# Designing a minibinder for an acylphosphatase

How can one small protein complement a surface that is oily in places and charged in others? Covering nonpolar groups releases water, but covering a charge without offering it a partner is costly. The largely helical site considered here, on an acylphosphatase from Methanomicrobiales, poses this problem by mixing nonpolar side chains with both acidic and basic ones.

Target sequence: MERITAIARGRVQGVGYRHFVETCARATGVHGYVKNLPDGSVEMVAESSPASLSDFIRYAHARDNPGIHVEQIDVSPGPATGEYRGFRVEW

Starting design, a 91-residue minibinder: MKSYEEQLEEIFSEYIKELQKPKKDKEKLQSLRERFKKVSKDYYEKNGEPFDEEYLWKIFLRVLKDLGIEPTKDELITYKINFYSLIFPHQ

Here is the predicted structure of the unmutated complex.
Amino acid sequence: MERITAIARGRVQGVGYRHFVETCARATGVHGYVKNLPDGSVEMVAESSPASLSDFIRYAHARDNPGIHVEQIDVSPGPATGEYRGFRVEW
Amino acid sequence: MKSYEEQLEEIFSEYIKELQKPKKDKEKLQSLRERFKKVSKDYYEKNGEPFDEEYLWKIFLRVLKDLGIEPTKDELITYKINFYSLIFPHQ
Repeated sequence: MERITAIARGRVQGVGYRHFVETCARATGVHGYVKNLPDGSVEMVAESSPASLSDFIRYAHARDNPGIHVEQIDVSPGPATGEYRGFRVEW
Repeated sequence: MKSYEEQLEEIFSEYIKELQKPKKDKEKLQSLRERFKKVSKDYYEKNGEPFDEEYLWKIFLRVLKDLGIEPTKDELITYKINFYSLIFPHQ
């Protein structure tokens, strides 16, 4: 089990992106959370297998979703804690 | 009167057929979300608990198979993302 922190930038707040990320997380089996940051970006923390995390980030680009525009996702690895029991949308 | 399973099969079949179209009918998709919400609410009122997610996903997979759809791994992930979008609509 591995962990990533990812920051998505672009038109990602107020457009349904956090809900979309939640559906991506459920479909790929990753646990963690997504929340809006004050600077207009969206933070994602996810824990799962490397393969599941790779799929999660790929789908989090939302390429088939008009109204959402992800310009960049910056991914940073970190130590997995196993603390998450599912995937949550935070405010 | 149709059983819950029959109603779910109809909703999922129409939803999957719409997802296969190159241009999706937004009004049709919204109608399907409302139909699912009605079935889900009626089930909850009679049974005191929501539908089990794994049960819904098994029915969804059965409908894919009955329609002759054999998705690739990536296609299946996309179907699962859309499945969660149907059963957990955002506000």

All structures here are computed, and each change is judged by how a model rates the predicted interface, with nothing measured.

In the starting model, the binder's fourth helix lies across the target's Thr23, Cys24, Arg26, Ala27, Asp55, Arg58 and Tyr59. The following loop reaches target His19, and the third helix also meets Arg26. Each mutant is built on the best design so far and compared with it, and every change is in the binder.

## Mutant 1

Q: What does p.Tyr84Trp, in the fourth helix, do?

A: It comes out far behind in the prediction. Tyr84 rests against target Thr23 and Arg26, whereas the tryptophan mutant has no reliable placement on the target. The larger indole may fit poorly there, or the tyrosine hydroxyl may be missed. Tyr84 stays.

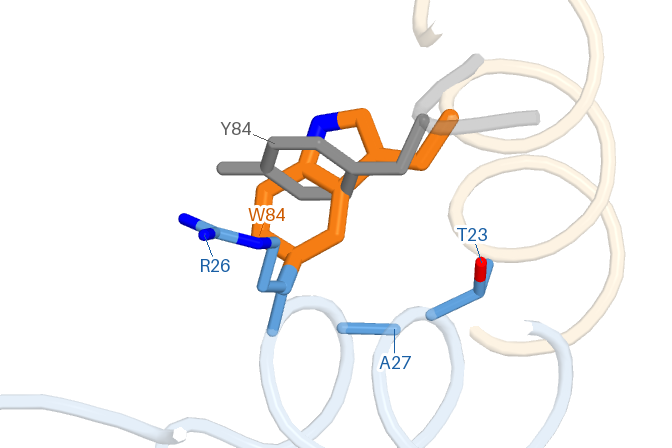
The p.Tyr84Trp change beside target Thr23, Arg26 and Ala27, with the old side chain gray, the new one orange and target residues blue. Throughout, dashed lines are the polar contacts of just the one model drawn; some don't hold up in repeat predictions, and the text doesn't count them.

## Mutant 2

Q: How does p.Phe88Met, in the loop after that helix, fare?

A: This mutant comes out ahead in the prediction. Phe88 makes a backbone hydrogen bond to target His19, while Met88 instead lies against Glu22, Thr23 and Arg26. A flexible nonpolar chain plausibly settles along the carbon portions of these polar residues more easily than a rigid ring. The mutant becomes the best design so far.

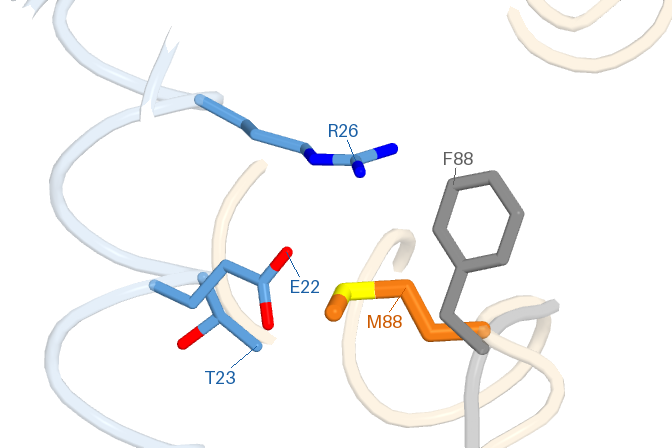
The p.Phe88Met change with target Glu22, Thr23 and Arg26.

## Mutant 3

Q: What follows from p.Tyr55Trp in the third helix?

A: The prediction comes out about level. Neither tyrosine nor tryptophan at binder position 55 keeps a lasting contact with the target, which probably explains why the extra bulk matters so little. The change is not carried forward.

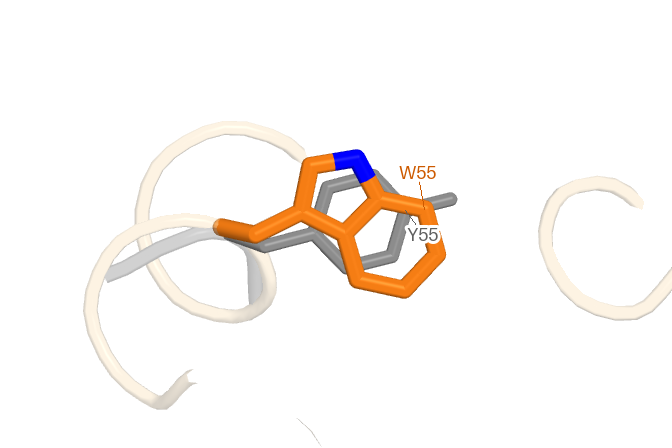
The p.Tyr55Trp change, with no target residue near enough to draw.

## Mutant 4

Q: What happens with p.Met88Asn in the loop?

A: The mutant falls far behind in the prediction. Methionine's packing against target Glu22, Thr23 and Arg26 gives way to an uncertain binding arrangement. Asparagine is shorter and polar, so it likely lacks the reach and nonpolar surface to cover that patch. Met88 is retained.

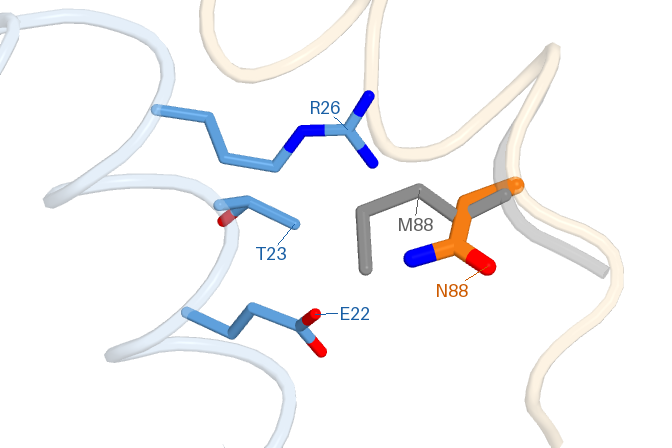
The p.Met88Asn change beside target Glu22, Thr23 and Arg26.

## Mutant 5

Q: How does p.Tyr84Val affect the interface?

A: In the prediction it comes out well behind, by a large margin. In the best design so far, Tyr84 covers target Ala27 as well as Thr23 and Arg26; with valine, the model cannot dock the binder convincingly. Since both a larger and a smaller side chain do badly, tyrosine's particular shape seems to matter, and it stays.

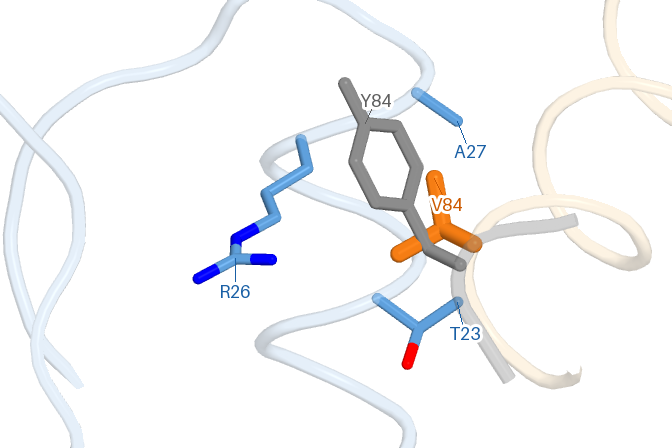
The p.Tyr84Val change with target Thr23, Arg26 and Ala27.

## Mutant 6

Q: What is the effect of p.Asp74Leu in the fourth helix?

A: It lands far behind in the prediction. Asp74 forms a salt bridge with target Arg58 and a backbone hydrogen bond with Tyr59, although it also sits near the like charge of Asp55. Leucine removes that repulsion along with the salt bridge, and no dependable complex emerges. The attraction apparently outweighs the repulsion, so Asp74 is kept.

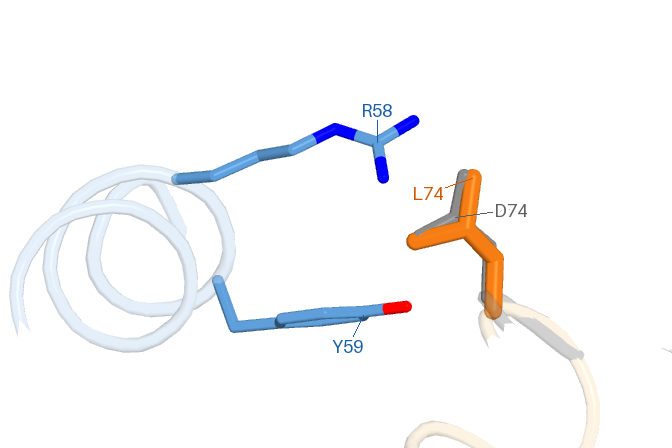
The p.Asp74Leu change beside target Arg58 and Tyr59.

## Mutant 7

Q: How do p.Asp74Thr and p.Ile81Met fare together?

A: The pair comes out far behind in the prediction, with the binder's position unresolved. Threonine cannot supply Asp74's charge to target Arg58. Methionine replaces the compact, branched Ile81, which nestles among target Thr23, Cys24, Ala27 and Tyr59. This mutant alone cannot separate the two effects, and neither change is kept.

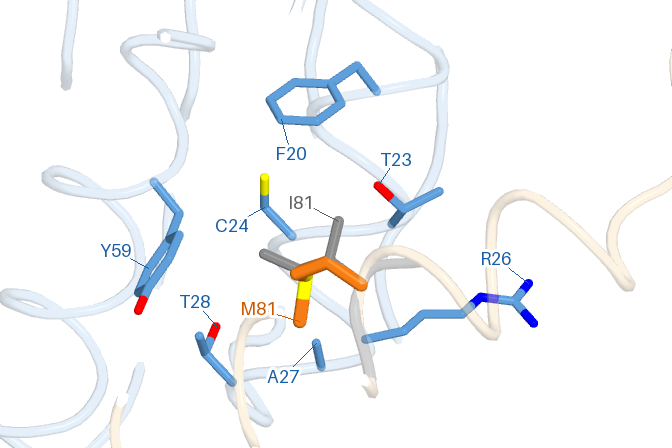
The p.Ile81Met change, with the mutant laid onto the earlier design's pose, among target Phe20, Thr23, Cys24, Ala27 and Tyr59.

## Mutant 8

Q: What comes of combining p.Ile77Leu with p.Met88Tyr?

A: The prediction puts this mutant far behind. Ile77, in the fourth helix, leans on target Asp55 and Tyr59, and Met88 on Glu22, Thr23 and Arg26; after the changes, the fit is too uncertain to assign contacts. Leucine shifts a branch point and tyrosine returns a rigid ring to the loop. Either could be responsible, and both are dropped.

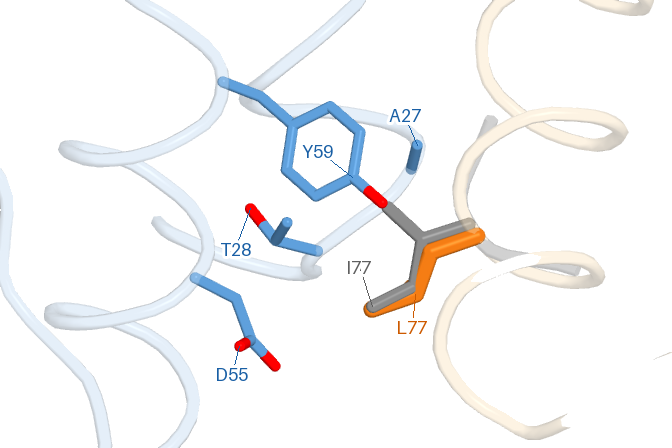
The p.Ile77Leu change with target Ala27, Thr28, Asp55 and Tyr59.

## Mutant 9

Q: What does p.Lys80Arg, in the fourth helix, do?

A: It comes out far behind in the prediction. Lysine and arginine both touch target Ala27 and both carry a positive charge, so the contacts do not explain the drop. Even a chemically conservative change can have a large computed effect. Lys80 remains.

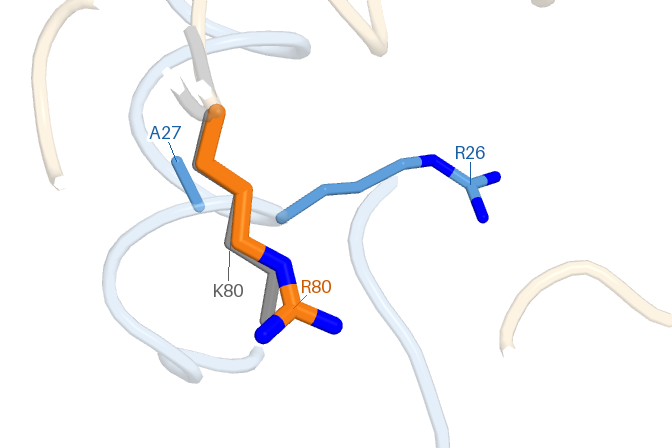
The p.Lys80Arg change beside target Arg26 and Ala27.

## Mutant 10

Q: How does the binder respond to p.Tyr84Asp with p.Ser85Asp?

A: Together they leave it far behind in the prediction, without a credible docking position. Tyr84 spreads over target Thr23, Arg26 and Ala27, while its helix neighbor Ser85 only grazes Thr23. The changes remove a broad ring and add adjacent carboxylates that are costly to bury. Losing the ring may be enough, given the valine result, but the effects are not separated here. Neither change is adopted.

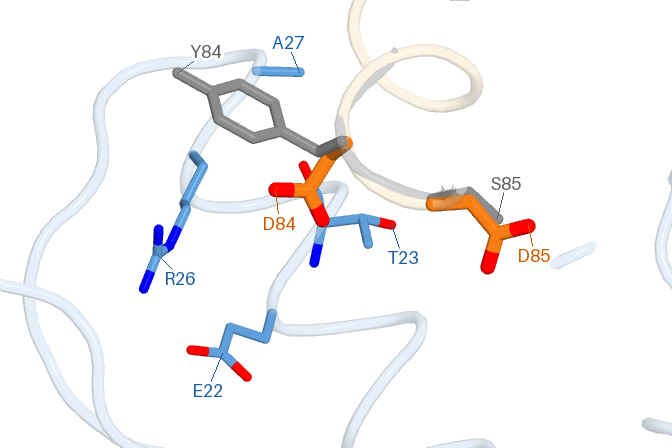
The p.Tyr84Asp and p.Ser85Asp changes, with the mutant laid onto the earlier design's pose, near target Glu22, Thr23, Arg26 and Ala27.

## Mutant 11

Q: What happens with p.Glu53Leu in the third helix?

A: This mutant ends up far behind in the prediction. Glu53 makes a salt bridge with target Arg26, and with leucine the model loses confidence in the complex. Because binder Tyr84 and Met88 also press against that arginine, a partner for its charge may be especially valuable. Glu53 stays.

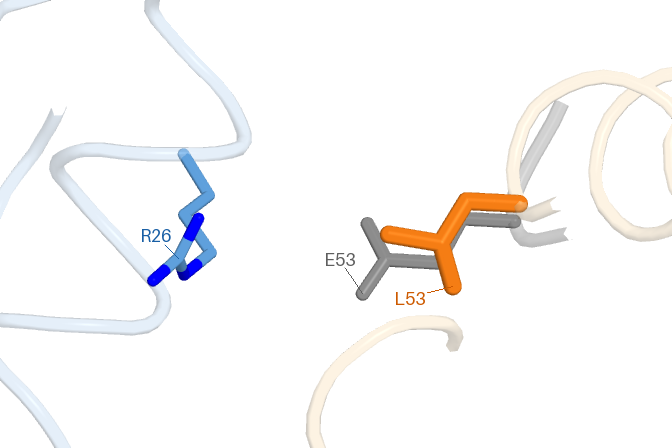
The p.Glu53Leu change beside target Arg26.

## Mutant 12

Q: How does p.Asp74Thr fare on its own?

A: It comes out far behind in the prediction, with no settled placement. Threonine can form hydrogen bonds but cannot reproduce the salt bridge to target Arg58, suggesting that polarity alone is insufficient. This change could by itself account for mutant 7, which leaves the effect of p.Ile81Met unknown. Asp74 is retained.

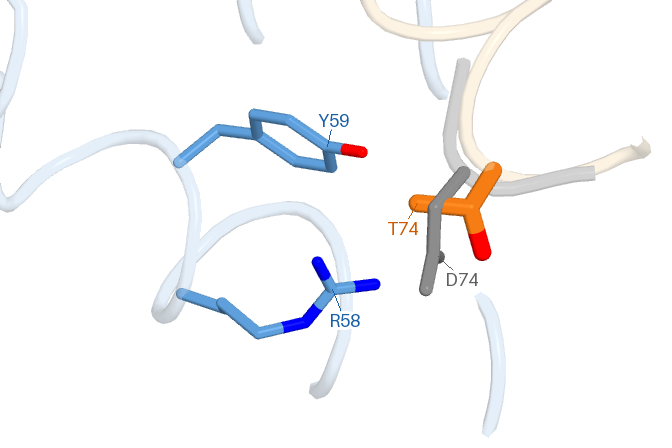
The p.Asp74Thr change with target Arg58 and Tyr59.

## Mutant 13

Q: What results from p.Asp74Asn together with p.Ile77Gln?

A: The prediction places the pair far behind, and the binder's orientation is in doubt. Asparagine keeps aspartate's approximate shape but offers target Arg58 no charge. Glutamine puts a polar amide where Ile77 packs against target Asp55 and Tyr59. The result fits a need for charge at position 74, though either change could contribute. Both are discarded.

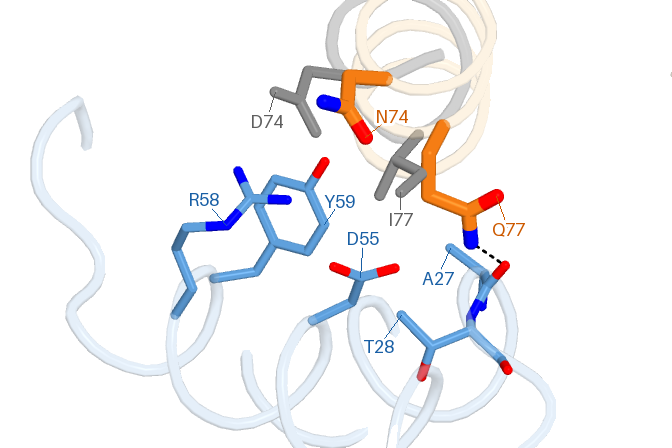
The p.Asp74Asn and p.Ile77Gln changes near target Ala27, Thr28, Asp55, Arg58 and Tyr59.

## Mutant 14

Q: What is the effect of p.Lys73Arg in the fourth helix?

A: The mutant comes out ahead in the prediction. Lys73, salt-bridged to target Asp55 in the starting model, only brushes it in the best design so far. Arg73 forms that salt bridge, perhaps helped by its longer reach and broad guanidinium group. It also approaches the like charge of target Arg58, and binder His90 loses its contact with target His19, but the gain seems to outweigh both. This is now the best design so far.

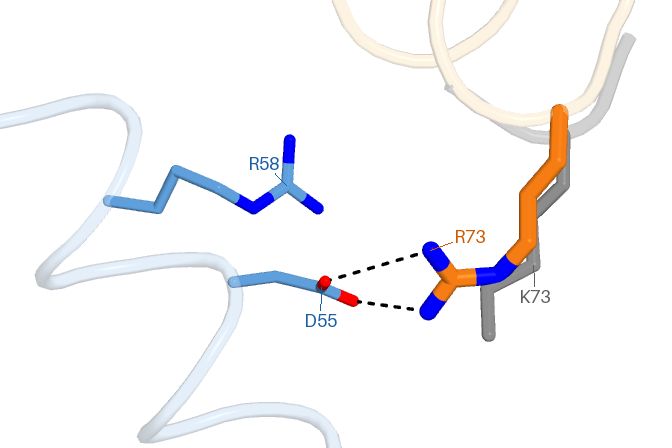
The p.Lys73Arg change with target Asp55 and Arg58.

## Mutant 15

Q: How do p.Gln20Arg and p.Met88Leu fare together?

A: They come out ahead in the prediction. Binder position 20, in the first helix, has no lasting target contact as glutamine or arginine. Leu88 keeps methionine's packing against target Glu22 and Arg26 but gives up Thr23. Leucine may offer similar nonpolar cover with less flexibility to lose, although neither change is tested alone and so neither can take the credit. Both enter the best design so far.

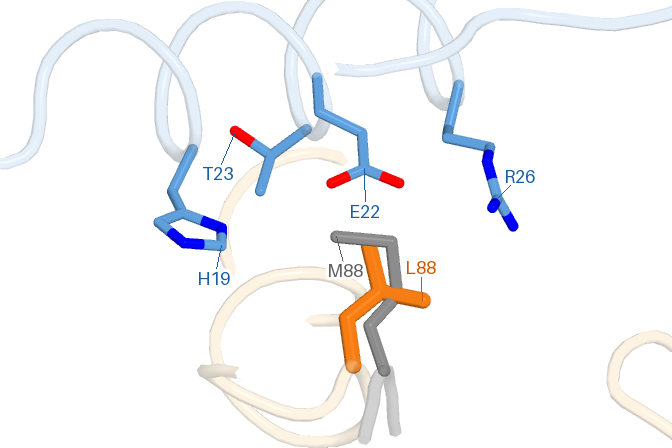
The p.Met88Leu change beside target His19, Glu22, Thr23 and Arg26.

## Mutant 16

Q: What does p.Leu88Glu do?

A: It drops far behind in the prediction. Leu88 lies against target Glu22 and Arg26, whereas the glutamate mutant finds no trustworthy fit. A carboxylate could in principle pair with Arg26, but it would also face Glu22 and replace a nonpolar surface. As with asparagine, a polar side chain seems ill suited here. Leu88 stays.

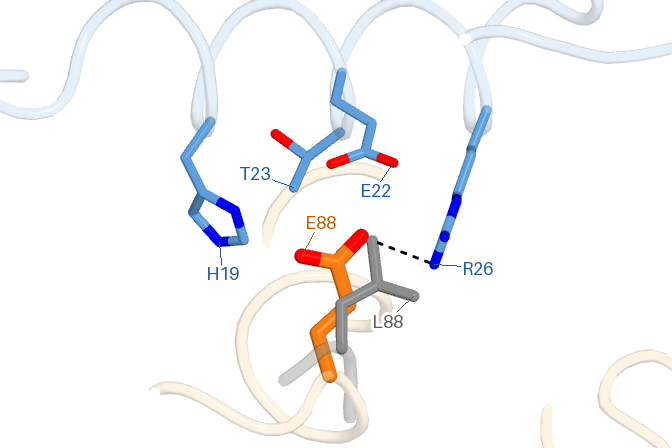
The p.Leu88Glu change with target His19, Glu22, Thr23 and Arg26.

## Mutant 17

Q: What follows from p.Ile81Ala combined with p.Leu88Ser?

A: This combination comes out far behind in the prediction, and the model cannot place it securely. Alanine would leave a gap where Ile81 meets target Thr23, Cys24, Ala27 and Tyr59, and serine would uncover Glu22 and Arg26. Lost packing is a likely cause, but it cannot be pinned on either position. Neither change is kept.

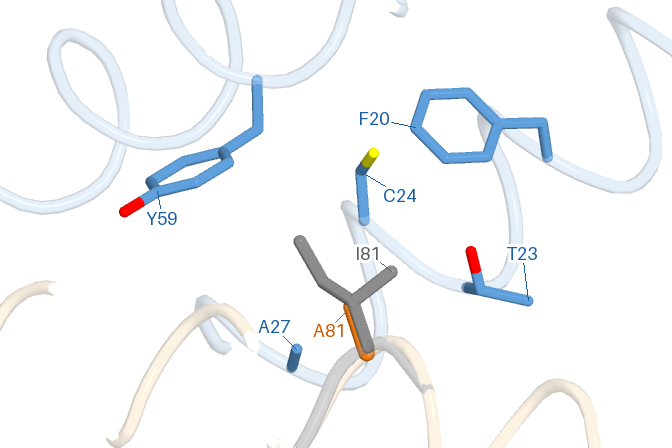
The p.Ile81Ala change, with the mutant laid onto the earlier design's pose, among target Phe20, Thr23, Cys24, Ala27 and Tyr59.

## The final design

The best design overall is mutant 15, which differs from the start by p.Gln20Arg, p.Lys73Arg and p.Phe88Leu. It comes out far ahead of the starting design in the prediction, and its interface is modelled with confidence.

Final sequence: MKSYEEQLEEIFSEYIKELRKPKKDKEKLQSLRERFKKVSKDYYEKNGEPFDEEYLWKIFLRVLKDLGIEPTRDELITYKINFYSLILPHQ

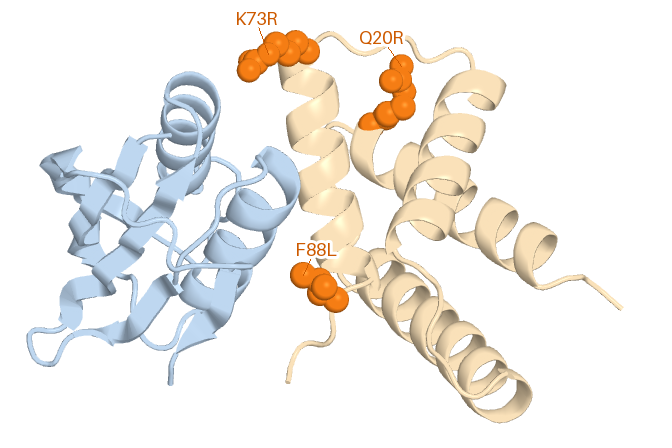
The whole final complex, with the target pale blue, the binder pale orange and the side chains that differ from the start as orange spheres.

## What this target wants from a binder

The predictions favor a packed center flanked by matched charges. Binder Ile77 and Ile81 cover the target surface around Tyr59, Cys24 and Ala27, although they are only ever changed alongside other positions, so their individual requirements remain open. Position 84 does best as tyrosine, lying across target Thr23, Arg26 and Ala27. Position 88 favors a medium-sized nonpolar chain, methionine or leucine, against target Glu22 and Arg26.

Around this center, the predictions favor binder Glu53 opposite target Arg26, Asp74 opposite Arg58, and Arg73 opposite Asp55. They argue against neutralizing either binder acid, replacing Tyr84 with tryptophan or valine, putting asparagine or glutamate at position 88, and exchanging Lys80 for arginine.